# Fitting a Minibinder to a YraN Family Protein

The surface our binder covers is a helix and the loops and strand beside it, on a YraN family protein from Marivivens. Nonpolar side chains occupy the middle of this patch, and charged ones line its edges. Every structure here is computed, and every verdict on binding is inferred from those structures, with nothing measured.

Target sequence: MTAKARRGSLAYHSGVAAEGIVERAYEERGAEIIERRWRGRAGEIDLIARHQNLTVFIEVKASSRHDTAAMHLRKRQLERICLSACDYMAKHAKGKAMRIDLATVDGAGQVRVYENISFDL

Starting binder, 68 residues: MRKERYEEALSALADAATELLEESGDDDPEFREIIRLMMRTNRLYASGKLNIDEVKRAVRELRRRRKR

The predicted pose of the binder on its target:
């Protein structure tokens, strides 16, 4: 096994661990995680949380640097996430509004939240 | 605005967007346009300014343009 192949495997495991870390971060802020890996019409949403009257759709990215992780979210991916989120809202609406967040996790387990990333659409 | 009217509007938009995605893929400019309408609808609902008749008209116009 080459060193490159090992790093690829570690990145996969970090992705799974990153979702758990993000769940805790949102729960500590008073949100309730209501879905994990929810399959929508245009793709899977990593986490769905409820905070007061807001339904928050969360994309989780793990990387060694937060700005690098944020750069990995492509516009096409965001648009598909929006469709799946709206599908959820039409079927399961629990509040008045939705928000789509990006949560990034670095190698130290620190979480950074980029709120409302669909604002510019 | 009543929640049921918001859900109806969002469901109609999601159906139209899904049809576009299946027919033309996510590279279709009309797919992007309907996503923007969906997100605008949510913002207007949250602020109490949603006009469901305007949303329904926008959906009909998008579908009419596709048939040409």
């Amino acid at each position: 096994m080459t060193a490159k192949a090992r790093r690829g495997s570690l990145a996969y495991h970090s992705g799974v661990a990153a979702e758990g870390i993000v769940e805790r971060a949102y729960e500590e802020r008073g949100a309730e995680i209501i879905e994990r890996r929810w399959r929508g019409r245009a793709g899977e949403i990593d986490l769905i949380a409820r905070h007061q009257n807001l339904t928050v759709f969360i994309e989780v990215k793990a990387s060694s640097r937060h700005d690098t992780a944020a750069m990995h979210l492509r516009k096409r991916q965001l648009e598909r996430i929006c469709l799946s989120a709206c599908d959820y809202m039409a079927k399961h609406a629990k509040g008045k509004a939705m928000r789509i967040d990006l949560a990034t996790v670095d190698g130290a387990g620190q979480v950074r939240v980029y709120e409302n990333i669909s604002f510019d659409l | 605005m009543r929640k049921e009217r918001y859900e109806e509007a969002l469901s109609a938009l999601a159906d139209a967007a899904t049809e576009l995605l299946e027919e033309s893929g996510d590279d279709d400019p009309e797919f992007r346009e309907i996503i923007r309408l969906m997100m605008r609808t949510n913002r207007l609902y949250a602020s109490g300014k949603l006009n469901i008749d305007e949303v329904k008209r926008a959906v009909r116009e998008l579908r009419r343009r596709r048939k040409r």

The binder meets the target with two helices and their connecting loop. Each trial edits the reference, meaning the best design so far, and is judged against it.

## Trial 1

Is the variant with p.Ser11Asp and p.Asp26Met better than the reference, worse, or tied?

Prediction: Far worse. In helix 1, Ser11 only grazes target Ala90, whereas Asp11 forms a salt bridge with target Arg41. In the loop, Met26 lies against target Arg76, Glu79 and Arg80 but cannot keep Asp26's salt bridge to Arg80. Removing an acid beside two arginines is plausibly costly, though either edit could be responsible.

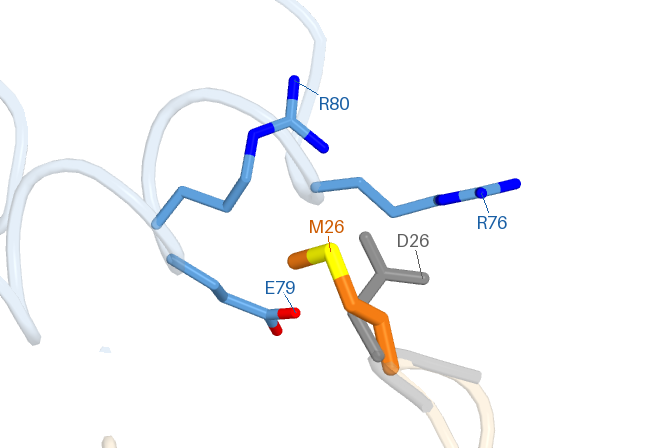
The p.Asp26Met edit beside target Arg76, Glu79 and Arg80, with the old side chain gray, the new one orange and target residues blue. Here and below, any dashes link polar atoms that lie close in one sampled model; only those that persist from model to model count as bonds in the text.

## Trial 2

How does p.Ala12Asp stack up against the reference?

Prediction: Roughly level. Neither side chain at this helix 1 position makes lasting contact with the target, which probably explains why the charge is tolerated.

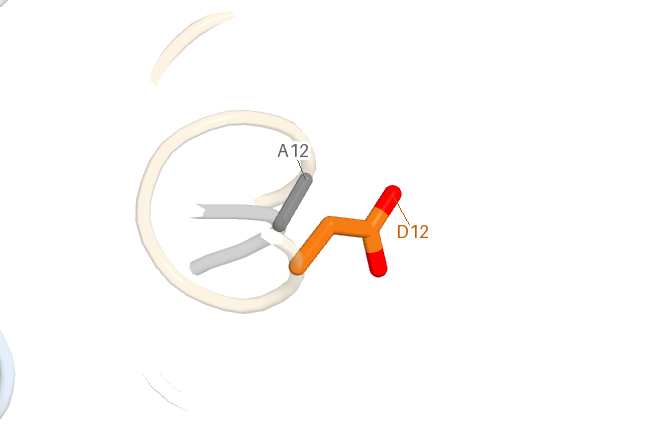
The p.Ala12Asp edit, with no target residue near enough to draw.

## Trial 3

What do p.Arg36Pro and p.Met38Arg together do to binding?

Prediction: It becomes much weaker, and the binder has no reliable placement. In the reference, these helix 2 residues rest on the target, Arg36 on Leu121 and Met38 on Leu83 and Cys86. Proline disrupts helices, and arginine brings charge to a nonpolar patch, so either could be the cause.

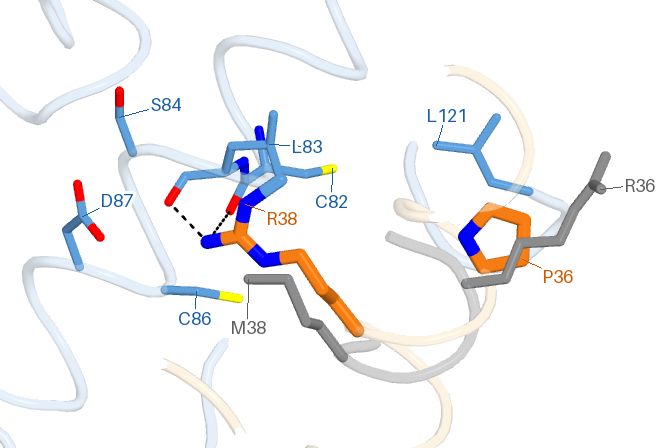
The p.Met38Arg and p.Arg36Pro edits with target Cys82, Leu83, Cys86 and Leu121.

## Trial 4

Suppose someone claims that p.Arg43Asn improves predicted binding. Do you agree?

Prediction: Disagree; it binds worse. Arg43, in helix 2, just reaches target Leu121, while the shorter Asn43 holds no stable contact. Binder Tyr45 also leaves target Lys96. Arginine's reach or charge may matter more than its light touch suggests.

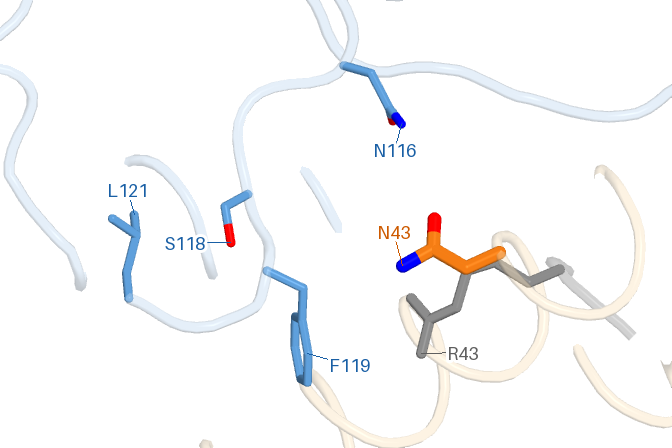
The p.Arg43Asn edit near target Ser118, Phe119 and Leu121.

## Trial 5

Which tag fits p.Arg32His: better, worse or tie?

Prediction: Better. Arg32, in helix 2, forms a salt bridge with target Glu79 but sits near the target's positive Arg76. His32 hydrogen-bonds to Glu79 and lies against target Lys75. Being mostly neutral, histidine likely keeps a polar partner while easing the repulsion. The edit joins the reference.

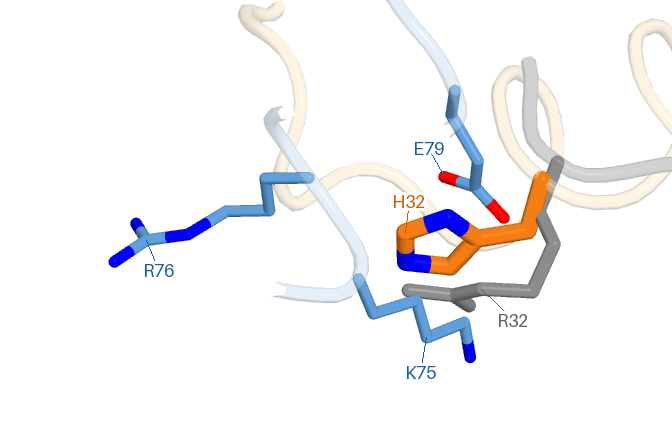
The p.Arg32His edit with target Lys75, Arg76 and Glu79.

## Trial 6

Where does the variant with p.Arg36Ile and p.Tyr45Gln stand against the reference?

Prediction: About level. In helix 2, Ile36 only brushes target Leu121, where arginine rested, and Gln45 exchanges tyrosine's contact with target Lys96 for a faint one with Gly95. Binder Lys3 loses its hydrogen bond to the backbone of target Ala93. These peripheral contacts appear dispensable, and the reference stays.

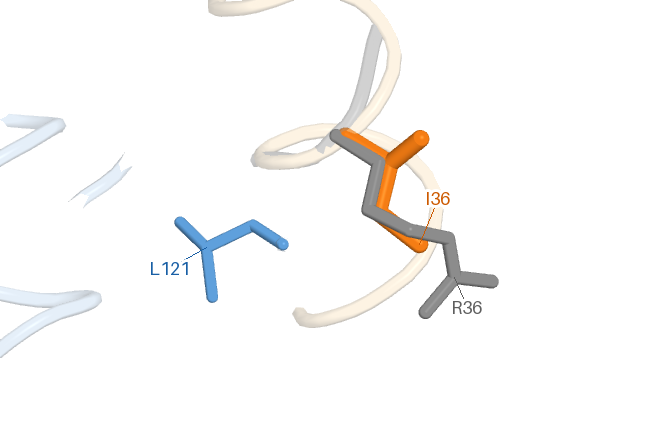
The p.Arg36Ile edit beside target Leu121.

## Trial 7

What consequence does p.Ser11Ala have for binding?

Prediction: It becomes stronger. Both side chains merely skim target Ala90, but the surroundings change. Binder Tyr6 and Glu7 settle on target Ala93, and binder Lys3 trades its hydrogen bond there for contact with target Gly95, while binder Tyr45 leaves target Lys96. Alanine favors helices more than serine does and may help seat helix 1. We carry it forward.

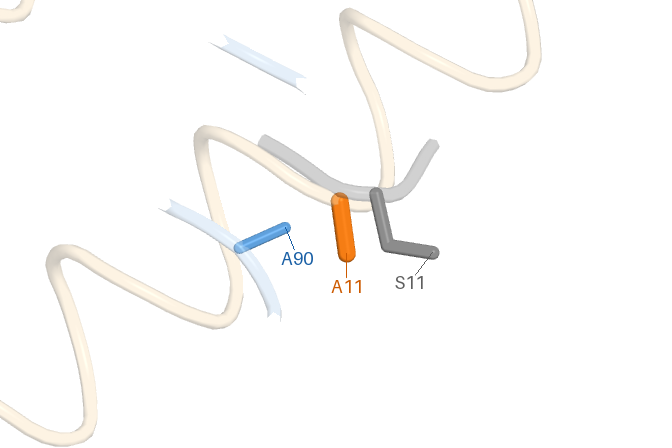
The p.Ser11Ala edit beside target Ala90.

## Trial 8

The claim is that p.Ala14Val with p.Met39Val makes a better predicted binder. Agree or disagree?

Prediction: Agree. In helix 1, Ala14 hardly reaches target Arg41, Leu83, Cys86 and Asp87, whereas Val14 fits against them all, apparently filling spare room. In helix 2, Met39 contacts target Cys82, Met98 and Ser118, while Val39 turns to the hydrophobic Phe119 and Leu121. We cannot divide the credit, and both edits enter the reference.

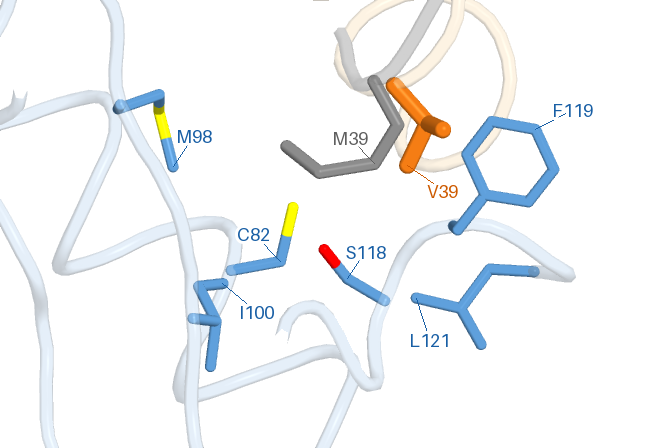
The p.Met39Val edit among target Cys82, Met98, Ser118, Phe119 and Leu121.

## Trial 9

Better, worse or tie for p.Lys3Asp with p.Arg43Asn?

Prediction: Worse. At the start of helix 1, Asp3 retains only a trace of lysine's contact with target Gly95. In this reference, Arg43 rests on target Phe119 and hydrogen-bonds to its backbone, and Asn43 loses both interactions. That echoes trial 4, though the pair cannot settle the blame.

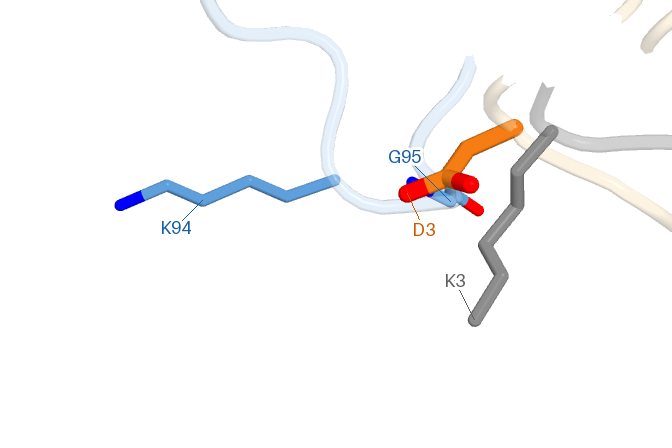
The p.Lys3Asp edit near target Lys94 and Gly95.

## Trial 10

How does p.Arg43Asn alone compare with the current reference?

Prediction: It falls behind. This time Asn43 keeps both the contact and the backbone hydrogen bond with target Phe119. Elsewhere, binder Leu10 loses target Cys86 while other contacts form. The contacts offer no clear explanation, but the preference for arginine recurs.

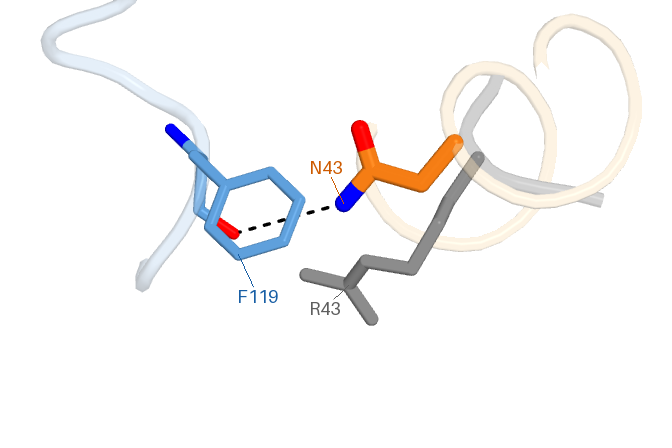
The p.Arg43Asn edit beside target Phe119.

## Trial 11

What happens to binding with p.Ile35Val?

Prediction: It is essentially unchanged. Ile35, in helix 2, lies against target Glu79, Cys82 and Leu83. Valine, one carbon smaller, gives up Leu83 but keeps the others, which seems sufficient here. The reference retains isoleucine.

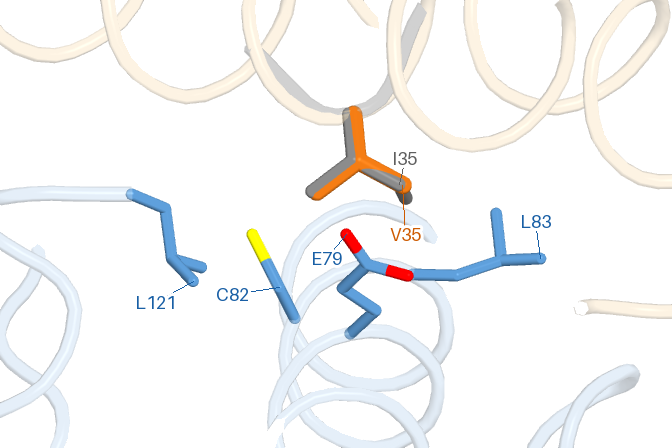
The p.Ile35Val edit with target Glu79, Cys82, Leu83 and Leu121.

## Trial 12

Would you accept the claim that p.Ala17Val strengthens predicted binding?

Prediction: No; it binds far worse. Both side chains touch target Leu83 from helix 1, but with valine, binder Leu21 loses target Ala42 and binder Asp26 loses target Arg76. Alanine probably fills the available space already, so a branched side chain nudges its neighbors away.

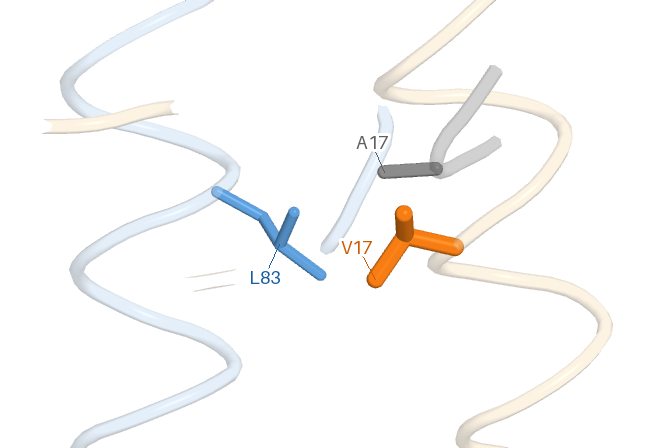
The p.Ala17Val edit against target Leu83.

## Trial 13

How would you tag p.Lys3Asp with p.Ile35Val: better, worse or tie?

Prediction: Worse. Asp3 loosens the contact with target Gly95, and Val35 again lets go of target Leu83. Since valine alone ties, the cost may come from Asp3 or from the combination.

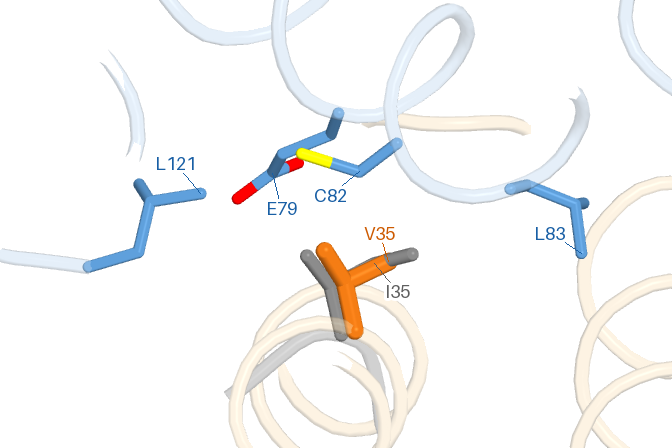
The p.Ile35Val edit with target Glu79, Cys82, Leu83 and Leu121.

## Trial 14

How does p.Lys3Glu with p.Leu10Phe measure up to the reference?

Prediction: It trails. Glu3 touches target Gly95 as lysine does, and Phe10, in helix 1, meets the same target residues as leucine: Cys86, Met89 and Ala90. Unchanged partners leave the drop unexplained; the reversed charge and the bulkier ring are both candidates.

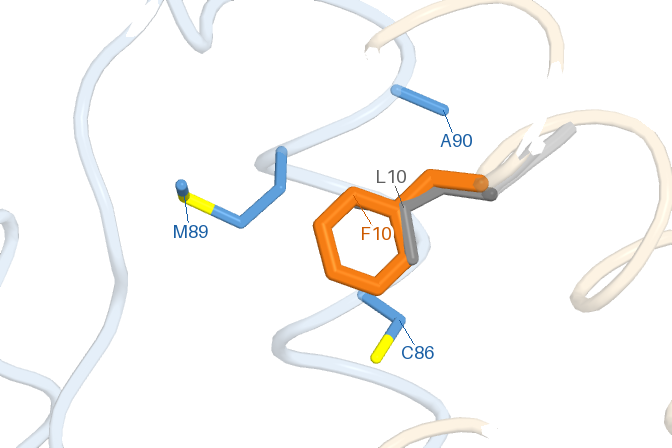
The p.Leu10Phe edit against target Cys86, Met89 and Ala90.

## Trial 15

What effect does p.Lys3Asp alone have on binding?

Prediction: Essentially none. Asp3 replaces lysine's contact with target Gly95 by a hydrogen bond to its backbone, while binder Tyr45 loses target Ala97. The reference keeps lysine, though positive charge seems unnecessary here. Trial 13 thus suggests that edits tolerated separately can be costly together.

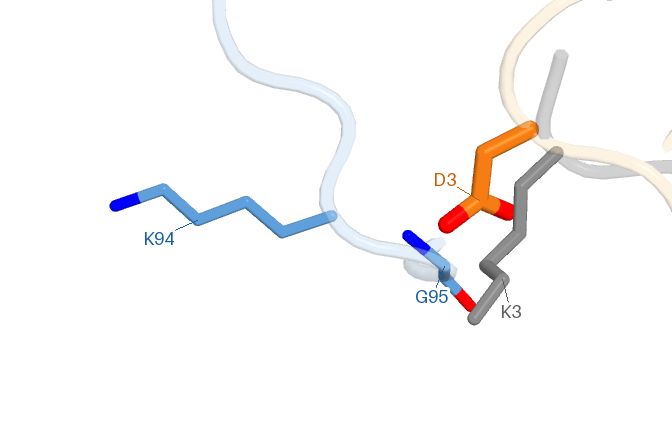
The p.Lys3Asp edit near target Lys94 and Gly95.

## Trial 16

Consider the claim that p.Leu10Met with p.Arg36Lys beats the reference in predicted binding. Does it hold?

Prediction: No; it is about equal. Met10 keeps target Cys86 and Ala90 but loses Met89. Lys36 stays on target Leu121 without arginine's close approach to the positive target Lys75. Both conservative swaps may be harmless, or their effects may cancel. Neither is kept.

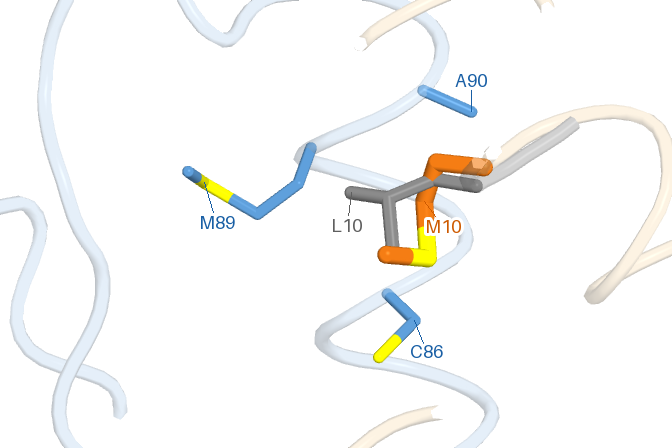
The p.Leu10Met edit with target Cys86, Met89 and Ala90.

## Trial 17

Does p.Tyr6Gln earn a better, a worse or a tie?

Prediction: Far worse, with no dependable bound arrangement. In the reference, Tyr6 of helix 1 lies across target Met89 and Ala93. Glutamine lacks that broad aromatic face, which may anchor this end of the binder or support its fold.

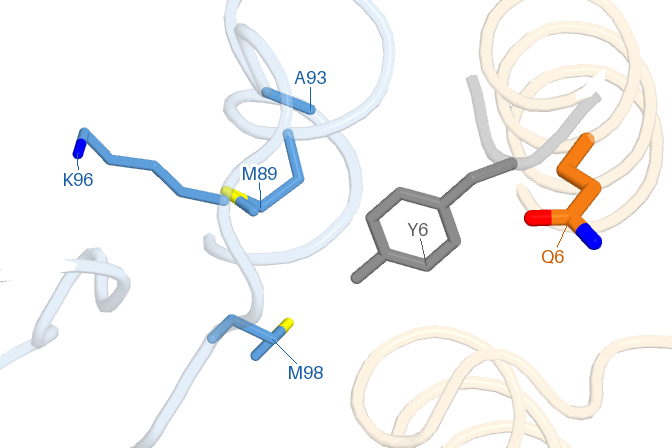
The p.Tyr6Gln variant laid onto the earlier design's pose, with target Met89, Ala93, Lys96 and Met98.

## Trial 18

Where does p.Met38Phe with p.Arg43Tyr land relative to the reference?

Prediction: Far behind. Phe38 keeps target Cys86 but exchanges Leu83 for Cys82 and Met98. Tyr43 rests on target Phe119 without arginine's backbone hydrogen bond. Helix 1 suffers too: its Glu7 loses a hydrogen bond to target Ala93, and its Thr18 and Leu21 leave target Arg41 and Ala42. Added bulk may shift the binder, but neither ring is tested alone.

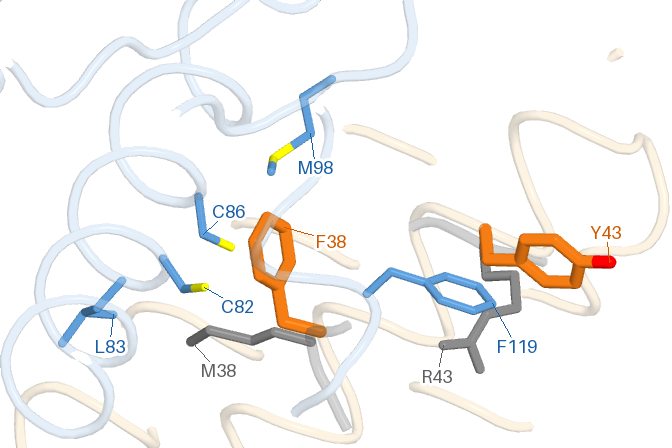
The p.Met38Phe and p.Arg43Tyr edits with target Cys82, Leu83, Cys86, Met98 and Phe119.

## Trial 19

What does p.Leu10Phe by itself do to binding?

Prediction: It becomes weaker. Phe10 retains leucine's partners, target Cys86, Met89 and Ala90, but binder Tyr6 loses target Ala93 and binder Leu21 loses target Ala42. The rigid ring probably fits less well than leucine or flexible methionine, and it could account for trial 14.

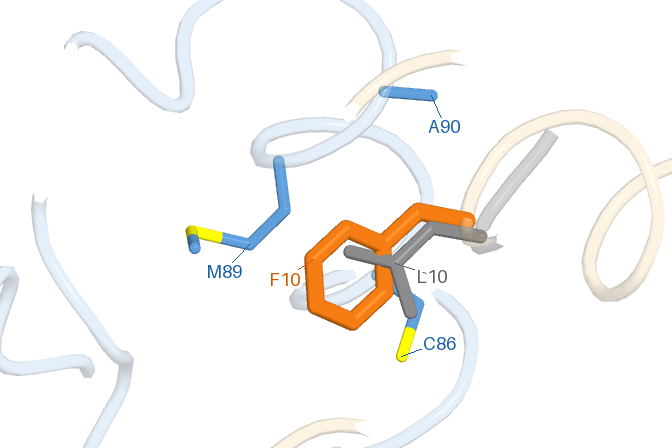
The p.Leu10Phe edit against target Cys86, Met89 and Ala90.

## What the target asks of a binder

The best design carries p.Ser11Ala, p.Ala14Val, p.Arg32His and p.Met39Val. It is predicted to bind far better than the start, with a confidently modelled interface.

Final binder: MRKERYEEALAALVDAATELLEESGDDDPEFHEIIRLMVRTNRLYASGKLNIDEVKRAVRELRRRRKR

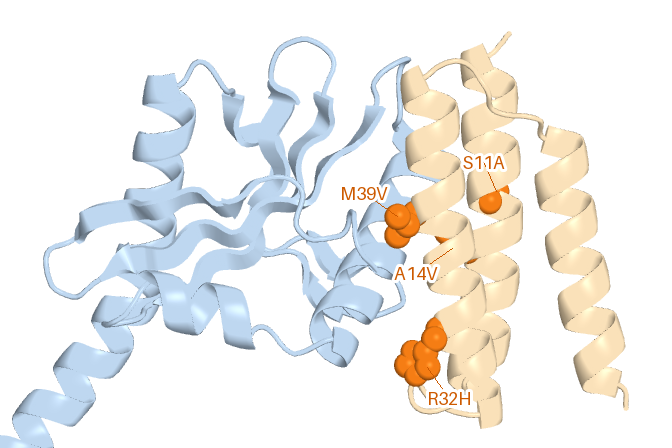
The whole final complex, with the target pale blue, the binder pale orange and side chains that differ from the start as orange spheres.

The predictions favor closely sized nonpolar side chains over the target helix from Cys82 to Ala90. On the binder, that means leucine or perhaps methionine at 10, alanine at 11 and 17, isoleucine or valine at 35, and methionine at 38. Valines at 14 and 39 are favored as a pair, the latter reaching target Phe119 and Leu121. Binder Tyr6 supplies an aromatic face for target Met89 and Ala93.

Around the edge, the predictions favor histidine at binder position 32, opposite target Glu79, and arginine at 43, beside target Phe119. Binder Asp15 and Asp26 form salt bridges with target Arg41 and Arg80, although neither is tested alone. Binder positions 3, 12, 36 and 45 appear more forgiving.

The predictions argue against extra bulk at binder positions 10 and 17, glutamine at 6 and asparagine at 43. Methionine at 26, proline at 36, and arginine or phenylalanine at 38 are suspect, though each appears only alongside another edit. Even individually tolerated edits need checking in combination.